Client: The target is a bacterial rubredoxin-like domain-containing protein: MKNYQCSKCGTALQSDKTPSAFNCPKGGHHQWTDLGEVGPNNYQCKKCGLLLKSKNTPSAFNCPSGGHHQWTKL

The starting design is an antibody Fv: VH: EVQLVQSGAEVKKPGSSVKVSCKASGGIFRNHTISWVRQAPGQGLEWMGVITFFADFINYAQKFQGRVTITADESTSTAYMELSSLRSEDTAVYYCARRGQGRFYFASWGQGTLVTVSS VL: NFMLTQPHSVSESPGKTVTISCTRSSGDIDSDPVQWYQQRPGSAPTTVIYENKKRPSGVPDRFSGSIDSSSNSASLTISGLKTEDEADYYCQSYDFDTTAAVFGGGTKLTVL

Predicted structure:
Amino acid sequence: MKNYQCSKCGTALQSDKTPSAFNCPKGGHHQWTDLGEVGPNNYQCKKCGLLLKSKNTPSAFNCPSGGHHQWTKL
Amino acid sequence: EVQLVQSGAEVKKPGSSVKVSCKASGGIFRNHTISWVRQAPGQGLEWMGVITFFADFINYAQKFQGRVTITADESTSTAYMELSSLRSEDTAVYYCARRGQGRFYFASWGQGTLVTVSS
Amino acid sequence: NFMLTQPHSVSESPGKTVTISCTRSSGDIDSDPVQWYQQRPGSAPTTVIYENKKRPSGVPDRFSGSIDSSSNSASLTISGLKTEDEADYYCQSYDFDTTAAVFGGGTKLTVL
Repeated sequence: MKNYQCSKCGTALQSDKTPSAFNCPKGGHHQWTDLGEVGPNNYQCKKCGLLLKSKNTPSAFNCPSGGHHQWTKL
Repeated sequence: EVQLVQSGAEVKKPGSSVKVSCKASGGIFRNHTISWVRQAPGQGLEWMGVITFFADFINYAQKFQGRVTITADESTSTAYMELSSLRSEDTAVYYCARRGQGRFYFASWGQGTLVTVSS
Repeated sequence: NFMLTQPHSVSESPGKTVTISCTRSSGDIDSDPVQWYQQRPGSAPTTVIYENKKRPSGVPDRFSGSIDSSSNSASLTISGLKTEDEADYYCQSYDFDTTAAVFGGGTKLTVL
């Protein structure tokens, strides 16, 4: 089970496999980023505001607000 | 444009529970982070807790830990807040509020639900 | 864990400028973004400033926000004051240690 986020629209979800790319609200296809394994630790990005539960510090790649995520462990 | 519509006013006895609903329309509900904020008569705003639908991330203010339960039904785009063991000081208007993606502010607020706790 | 302190009330005449302060009790005011909400009687709050100084669409530019690190405070400034600006105003920040929104106590603005 991994955390995924679309770098275009910011939609986040948990899935065992890369989510469907169809019907991105920003148009075209989603651009999913694998943020890492779901786990017990709480993280929030100071840029895009995403709150998620992760095993380790999530991937910094492809923040929807531009550049890299800035994760803070809560 | 996202609109939040809350359930109607309730009158409750001490020791009972209340469950307030907050239905979101417009936008993509899975992107939303819903907080619950209450306001006692003549008082300020008090944050109660938050839910993020995609990951079932939930957090509660320490003051309400053990009495509040926040849930959501993604199929109906509805968040719920249940407060148990009600006391007279829980008399307040209860708001739901939505954060936009990439934001730390409440972009949309429900109309509020008055909960009155009286004998 | 921190508190946000606001004056209980402020008043000013139409056309003038008013400033509402929001002082943070511990940690730096610039560590976490500050929001401002307007609440008219009987209504839900609406956002007038977010992320210290940004305005949502539809909020007039006579509303502005600022940060003062030396006094550890945020300020909401309303220029060209109008009678419809009479409302309660709340500052809000985010406490990352507790993952909570923190509200100031609110300020009643009277336009005389």

How does it sit?

Consultant: All structures and binding effects here come from computation, not measurement. Numbering runs sequentially along each chain; H: and L: mark the heavy and light chains, and target residues have no prefix.

In CDR-H2, H:Phe54 and H:Phe57 lie against target strands carrying Leu13, Leu50 and Leu51. CDR-H1 rests by Thr11. From CDR-H3, H:Phe104 covers Gln44, Lys46 and Gly49, while L:Tyr94 hydrogen-bonds to Gln44.

Client: What does the first round, H:T52Y, do?

Consultant: Predicted affinity is far higher, and this becomes the baseline, the design that further replacements build on. Threonine only grazes Leu51. Tyrosine packs against it and hydrogen-bonds to Gln44, while nearby H:Ala55 settles onto Leu51 and Leu52. A few contacts elsewhere go, but the ring probably fills space that threonine leaves empty.

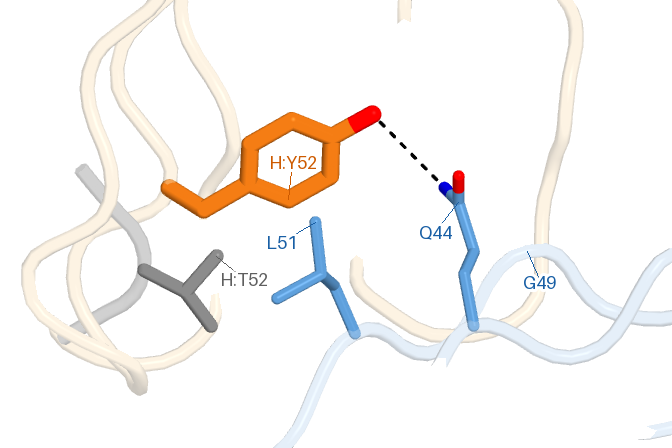
H:T52Y beside Gln44, Gly49 and Leu51, with the old side chain gray, the new one orange and target residues blue. In every panel, a dashed line is a polar contact in that particular model; a bond that most other predictions lack is treated as absent in the text.

Client: And H:I28Q, in CDR-H1?

Consultant: It ranks about the same, so the baseline stays. Isoleucine just brushes Thr11, and glutamine makes no lasting contact, so there seems little to lose here.

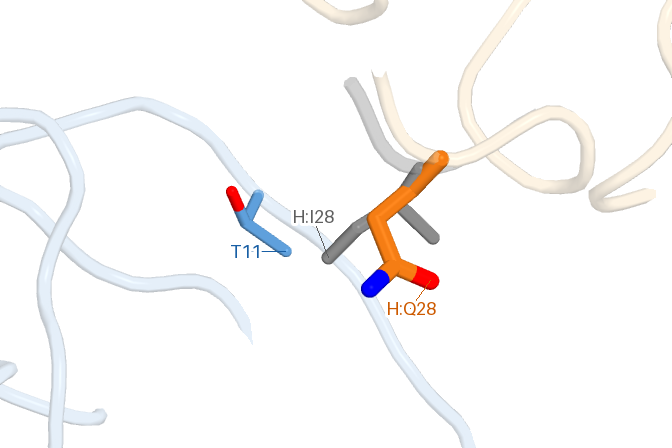
H:I28Q with target Thr11.

Client: What about L:K53N together with L:T99V?

Consultant: The pair is predicted to be harmless but brings no gain, and is not kept. Position L:53, in CDR-L2, stays clear of the target with either residue. In CDR-L3, valine lies against Leu74 just as the similarly shaped threonine does.

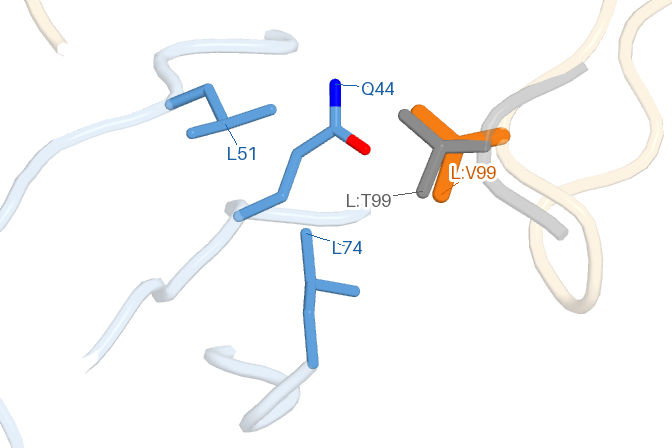
L:T99V near target Gln44, Leu51 and Leu74.

Client: How does H:F54L fare?

Consultant: It is predicted to bind more weakly, so phenylalanine stays. The ring spans Ala12, Leu13 and Gln14 on one strand and Leu50 and Leu52 on another. Leucine keeps the first group and adds a backbone hydrogen bond to Gln14, but loses the second. It appears too small to bridge this largely hydrophobic patch.

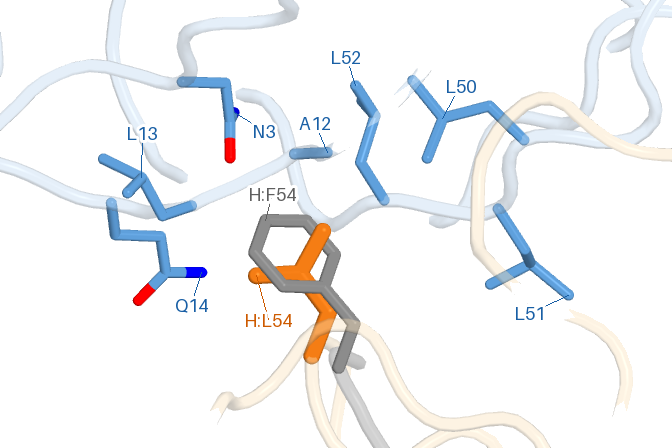
H:F54L among target Ala12, Leu13, Gln14, Leu50 and Leu52.

Client: What happens with H:Y52F?

Consultant: Predicted affinity is essentially unchanged, and the baseline keeps tyrosine. Phenylalanine lacks the hydroxyl that bonds to Gln44 but still meets Leu51. That suggests the ring's packing matters more than the hydrogen bond.

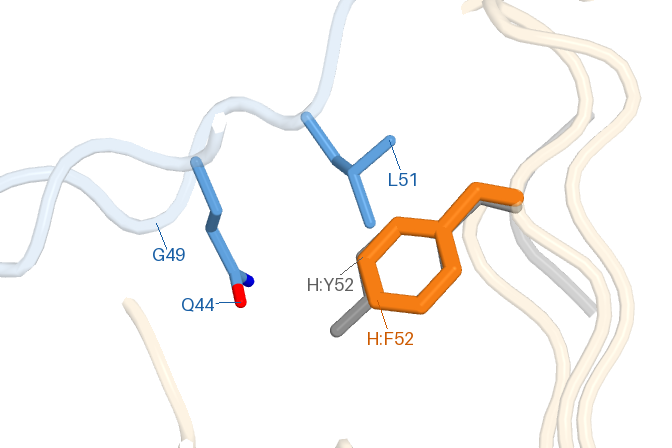
H:Y52F beside target Gln44, Gly49 and Leu51.

Client: And H:Y52R, at the same position?

Consultant: That ranks far worse and is dropped. The variant has no reliable modelled placement, so its contacts cannot be read. Plausibly, a flexible, charged side chain is a poor substitute for a ring against Leu51.

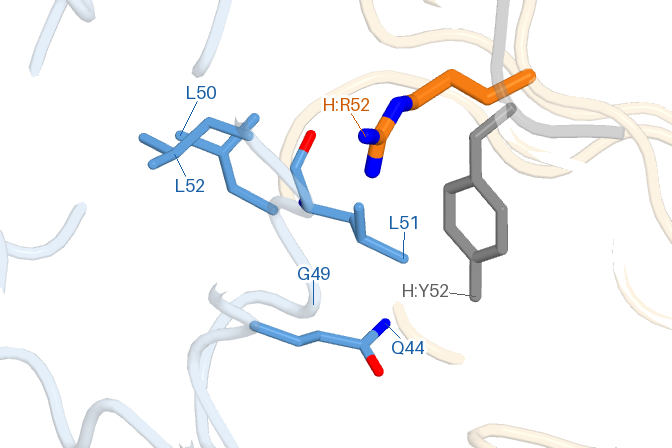
The H:Y52R variant laid onto the earlier design's pose, near target Gln44 and Leu51.

Client: What does H:R103G do in CDR-H3?

Consultant: It gives a predicted gain and joins the baseline. Arginine hardly reaches Cys48, whereas glycine forms a backbone-to-backbone hydrogen bond with it. H:Arg99 also bonds to the Cys48 backbone, and H:Phe104 picks up Gln44 as L:Phe96 lets go of it. Having no side chain probably lets glycine draw its main chain close to this target loop.

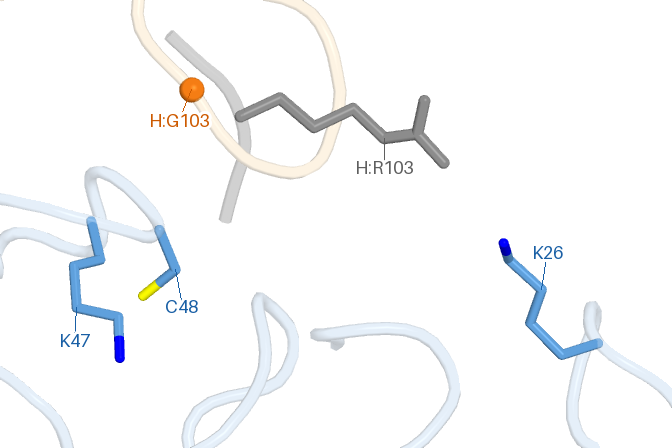
H:R103G with target Lys26, Lys47 and Cys48.

Client: How about H:F54W?

Consultant: Predicted affinity is much lower, and the baseline stands. Tryptophan holds Leu50 and Leu52 but gives up Ala12, Leu13 and Gln14. H:Asn31 loses its contact with Thr11 and its bond to Ala12, and H:Arg99 its bond to Cys48, although H:Gln101 now reaches Ala12. The larger ring seems to disturb the fit. Of the three residues tried, only phenylalanine spans both strands.

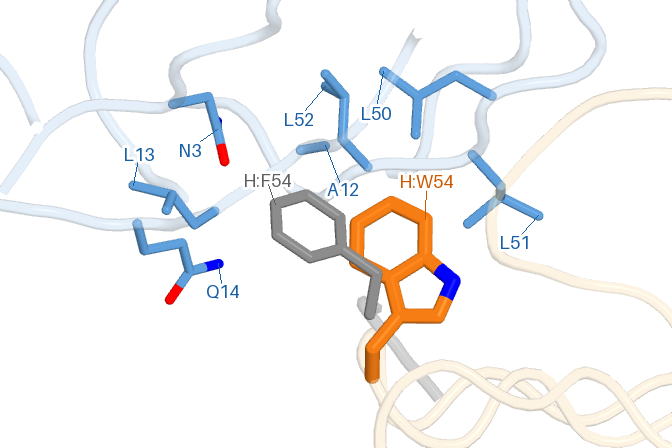
H:F54W among target Ala12, Leu13, Gln14, Leu50 and Leu52.

Client: This round combines H:F53L and H:G102P. What comes of it?

Consultant: The design is predicted to bind more tightly, and both replacements enter the baseline. Neither residue at H:53 holds a contact with the target. At H:102, glycine skims Cys48 and Ser65, while proline sits against Cys48; H:Phe104 also trades Gln44 for Lys47. Proline may add packing and stiffen the loop, but the gain cannot be assigned to either replacement alone.

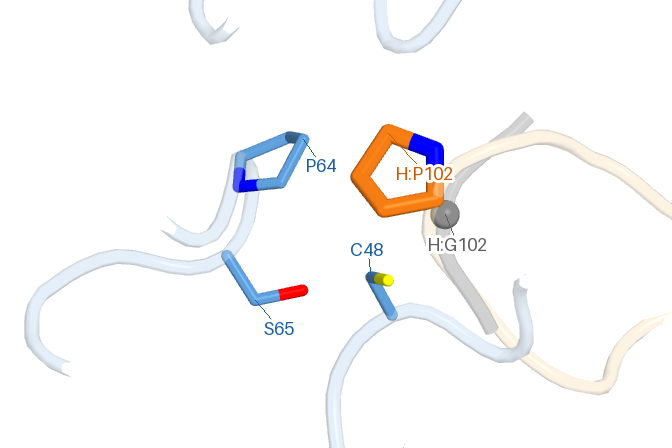
H:G102P beside target Cys48, Pro64 and Ser65.

Client: What about H:A55D, in CDR-H2?

Consultant: It is predicted to be harmful and is left out. Alanine nestles against Leu51 and Leu52. With aspartate, the antibody takes a different pose, in which the new side chain forms a salt bridge with Lys26. Burying a charge against leucines is costly, which may explain the move.

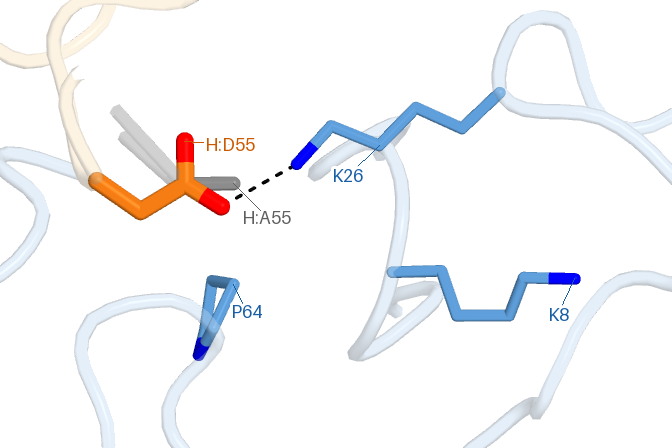
H:A55D with the old binder laid onto the new pose, near target Lys8, Lys26 and Pro64.

Client: And H:Y52T with H:G103W?

Consultant: That is a large predicted loss, so neither is kept. Threonine still contacts Leu51 but makes no bond to Gln44. Tryptophan only grazes Cys48, and the bonds to that backbone from H:103 and H:Arg99 both vanish. CDR-H2 gains contacts with Gln14, Asn42 and Lys53, apparently without compensating. The first round suggests that losing tyrosine hurts, but tryptophan's share is not isolated.

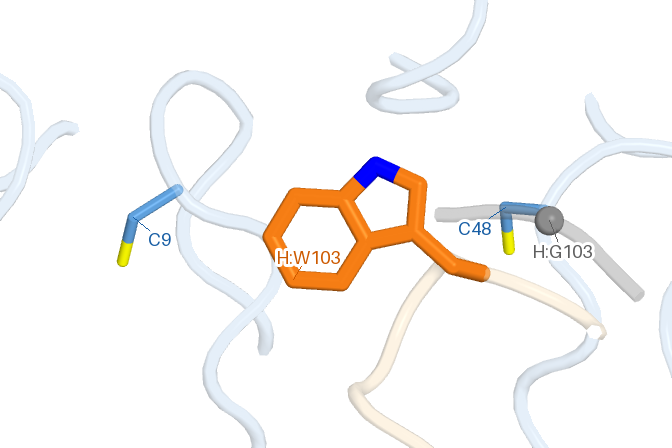
H:G103W beside target Cys9 and Cys48.

Client: How does H:P102A compare?

Consultant: It ranks about level with the baseline, which retains proline. Alanine also rests on Cys48; H:Gln101 gains a bond to the Cys9 backbone, and H:Phe104 loses Lys47. Proline's rigid ring therefore seems unnecessary here.

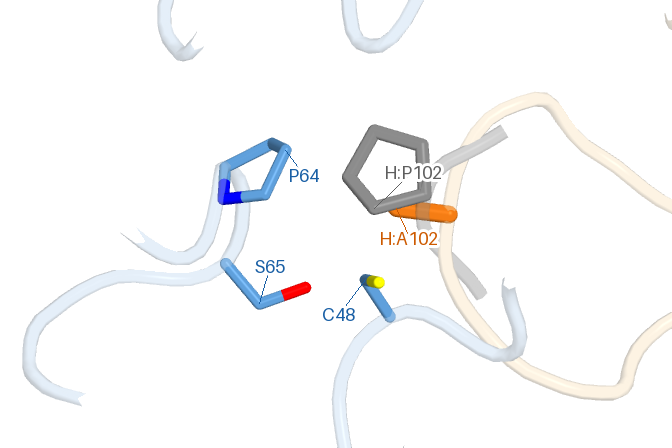
H:P102A beside target Cys48, Pro64 and Ser65.

Client: What of L:F96L, in CDR-L3?

Consultant: Predicted affinity hardly moves, so phenylalanine remains. Both side chains lean on Lys46, suggesting that this contact does not need an aromatic ring.

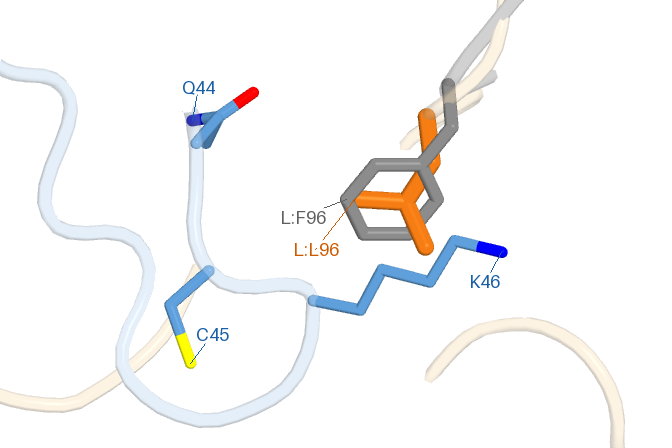
L:F96L near target Gln44, Cys45 and Lys46.

Client: What do H:A55Q and H:P102I do together?

Consultant: The variant is predicted to bind far more weakly and is set aside. Glutamine keeps Leu51 and bonds to its backbone, but loses Leu52. Isoleucine reaches beyond Cys48 to Cys9, Gly10 and Pro64. Meanwhile, H:Asn31 comes away from Thr11 and Ala12. Added bulk at either position may shift the antibody, so more local contacts need not mean a better overall fit.

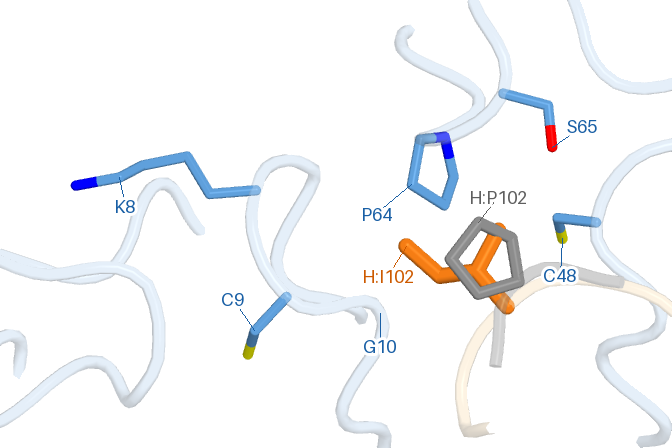
H:P102I among target Cys9, Gly10, Cys48 and Pro64.

Client: And H:G103P?

Consultant: It ranks much worse, and glycine stays. Proline lies against Gly49, but the backbone bond with Cys48 is gone, as are H:Arg99's bond there and H:Asn31's packing on Thr11 and Ala12. Proline has no amide hydrogen to donate and restricts the main chain, and either could prevent the close approach glycine allows.

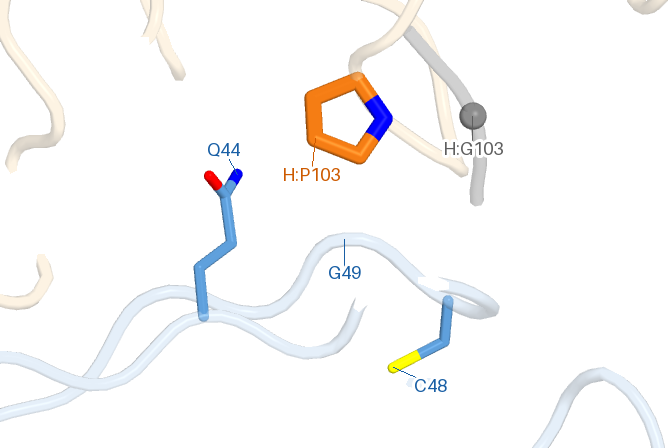
H:G103P with the old binder laid onto the new pose, near target Gln44, Cys48 and Gly49.

Client: Which design ranks best overall?

Consultant: The one carrying H:T52Y, H:F53L, H:G102P and H:R103G. Its predicted affinity is far higher than the starting design's, and its interface is modelled with confidence.

Its sequence is: VH: EVQLVQSGAEVKKPGSSVKVSCKASGGIFRNHTISWVRQAPGQGLEWMGVIYLFADFINYAQKFQGRVTITADESTSTAYMELSSLRSEDTAVYYCARRGQPGFYFASWGQGTLVTVSS VL: NFMLTQPHSVSESPGKTVTISCTRSSGDIDSDPVQWYQQRPGSAPTTVIYENKKRPSGVPDRFSGSIDSSSNSASLTISGLKTEDEADYYCQSYDFDTTAAVFGGGTKLTVL

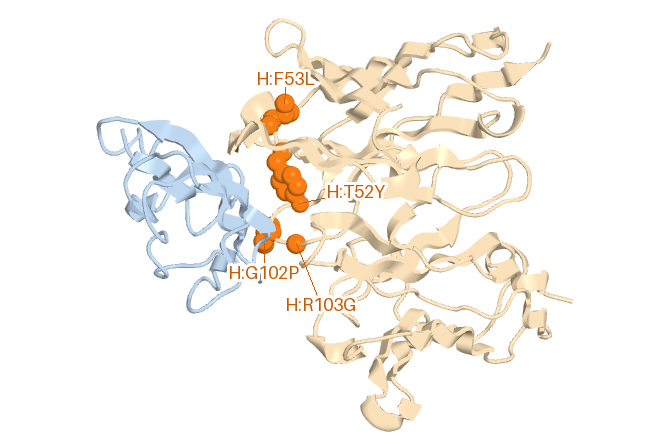
The whole final complex, with the target pale blue, the binder pale orange and side chains that differ from the start as orange spheres.

Client: So what does this target want from a binder?

Consultant: The predictions favor closely fitted hydrophobic packing on the target's strands. That means an aromatic ring at H:52 against Leu51, either tyrosine or phenylalanine; phenylalanine at H:54, bridging from Ala12, Leu13 and Gln14 to Leu50 and Leu52; and small, nonpolar alanine at H:55.

At the Cys48 loop, they favor backbone hydrogen bonds, made by glycine at H:103 and by H:Arg99, with compact proline or alanine at H:102. H:Asn31 on Thr11 and Ala12 also looks worth preserving, since it loses contacts in several of the poorest variants. H:Phe57, H:Gln101, H:Phe104 and L:Tyr94 complete the interface, though their preferences are untested, while H:28, L:53, L:96 and L:99 tolerate the replacements tried.

The predictions argue against threonine or arginine at H:52, leucine or tryptophan at H:54, aspartate at H:55, proline or a long side chain at H:103, and enlarging H:55 and H:102 together.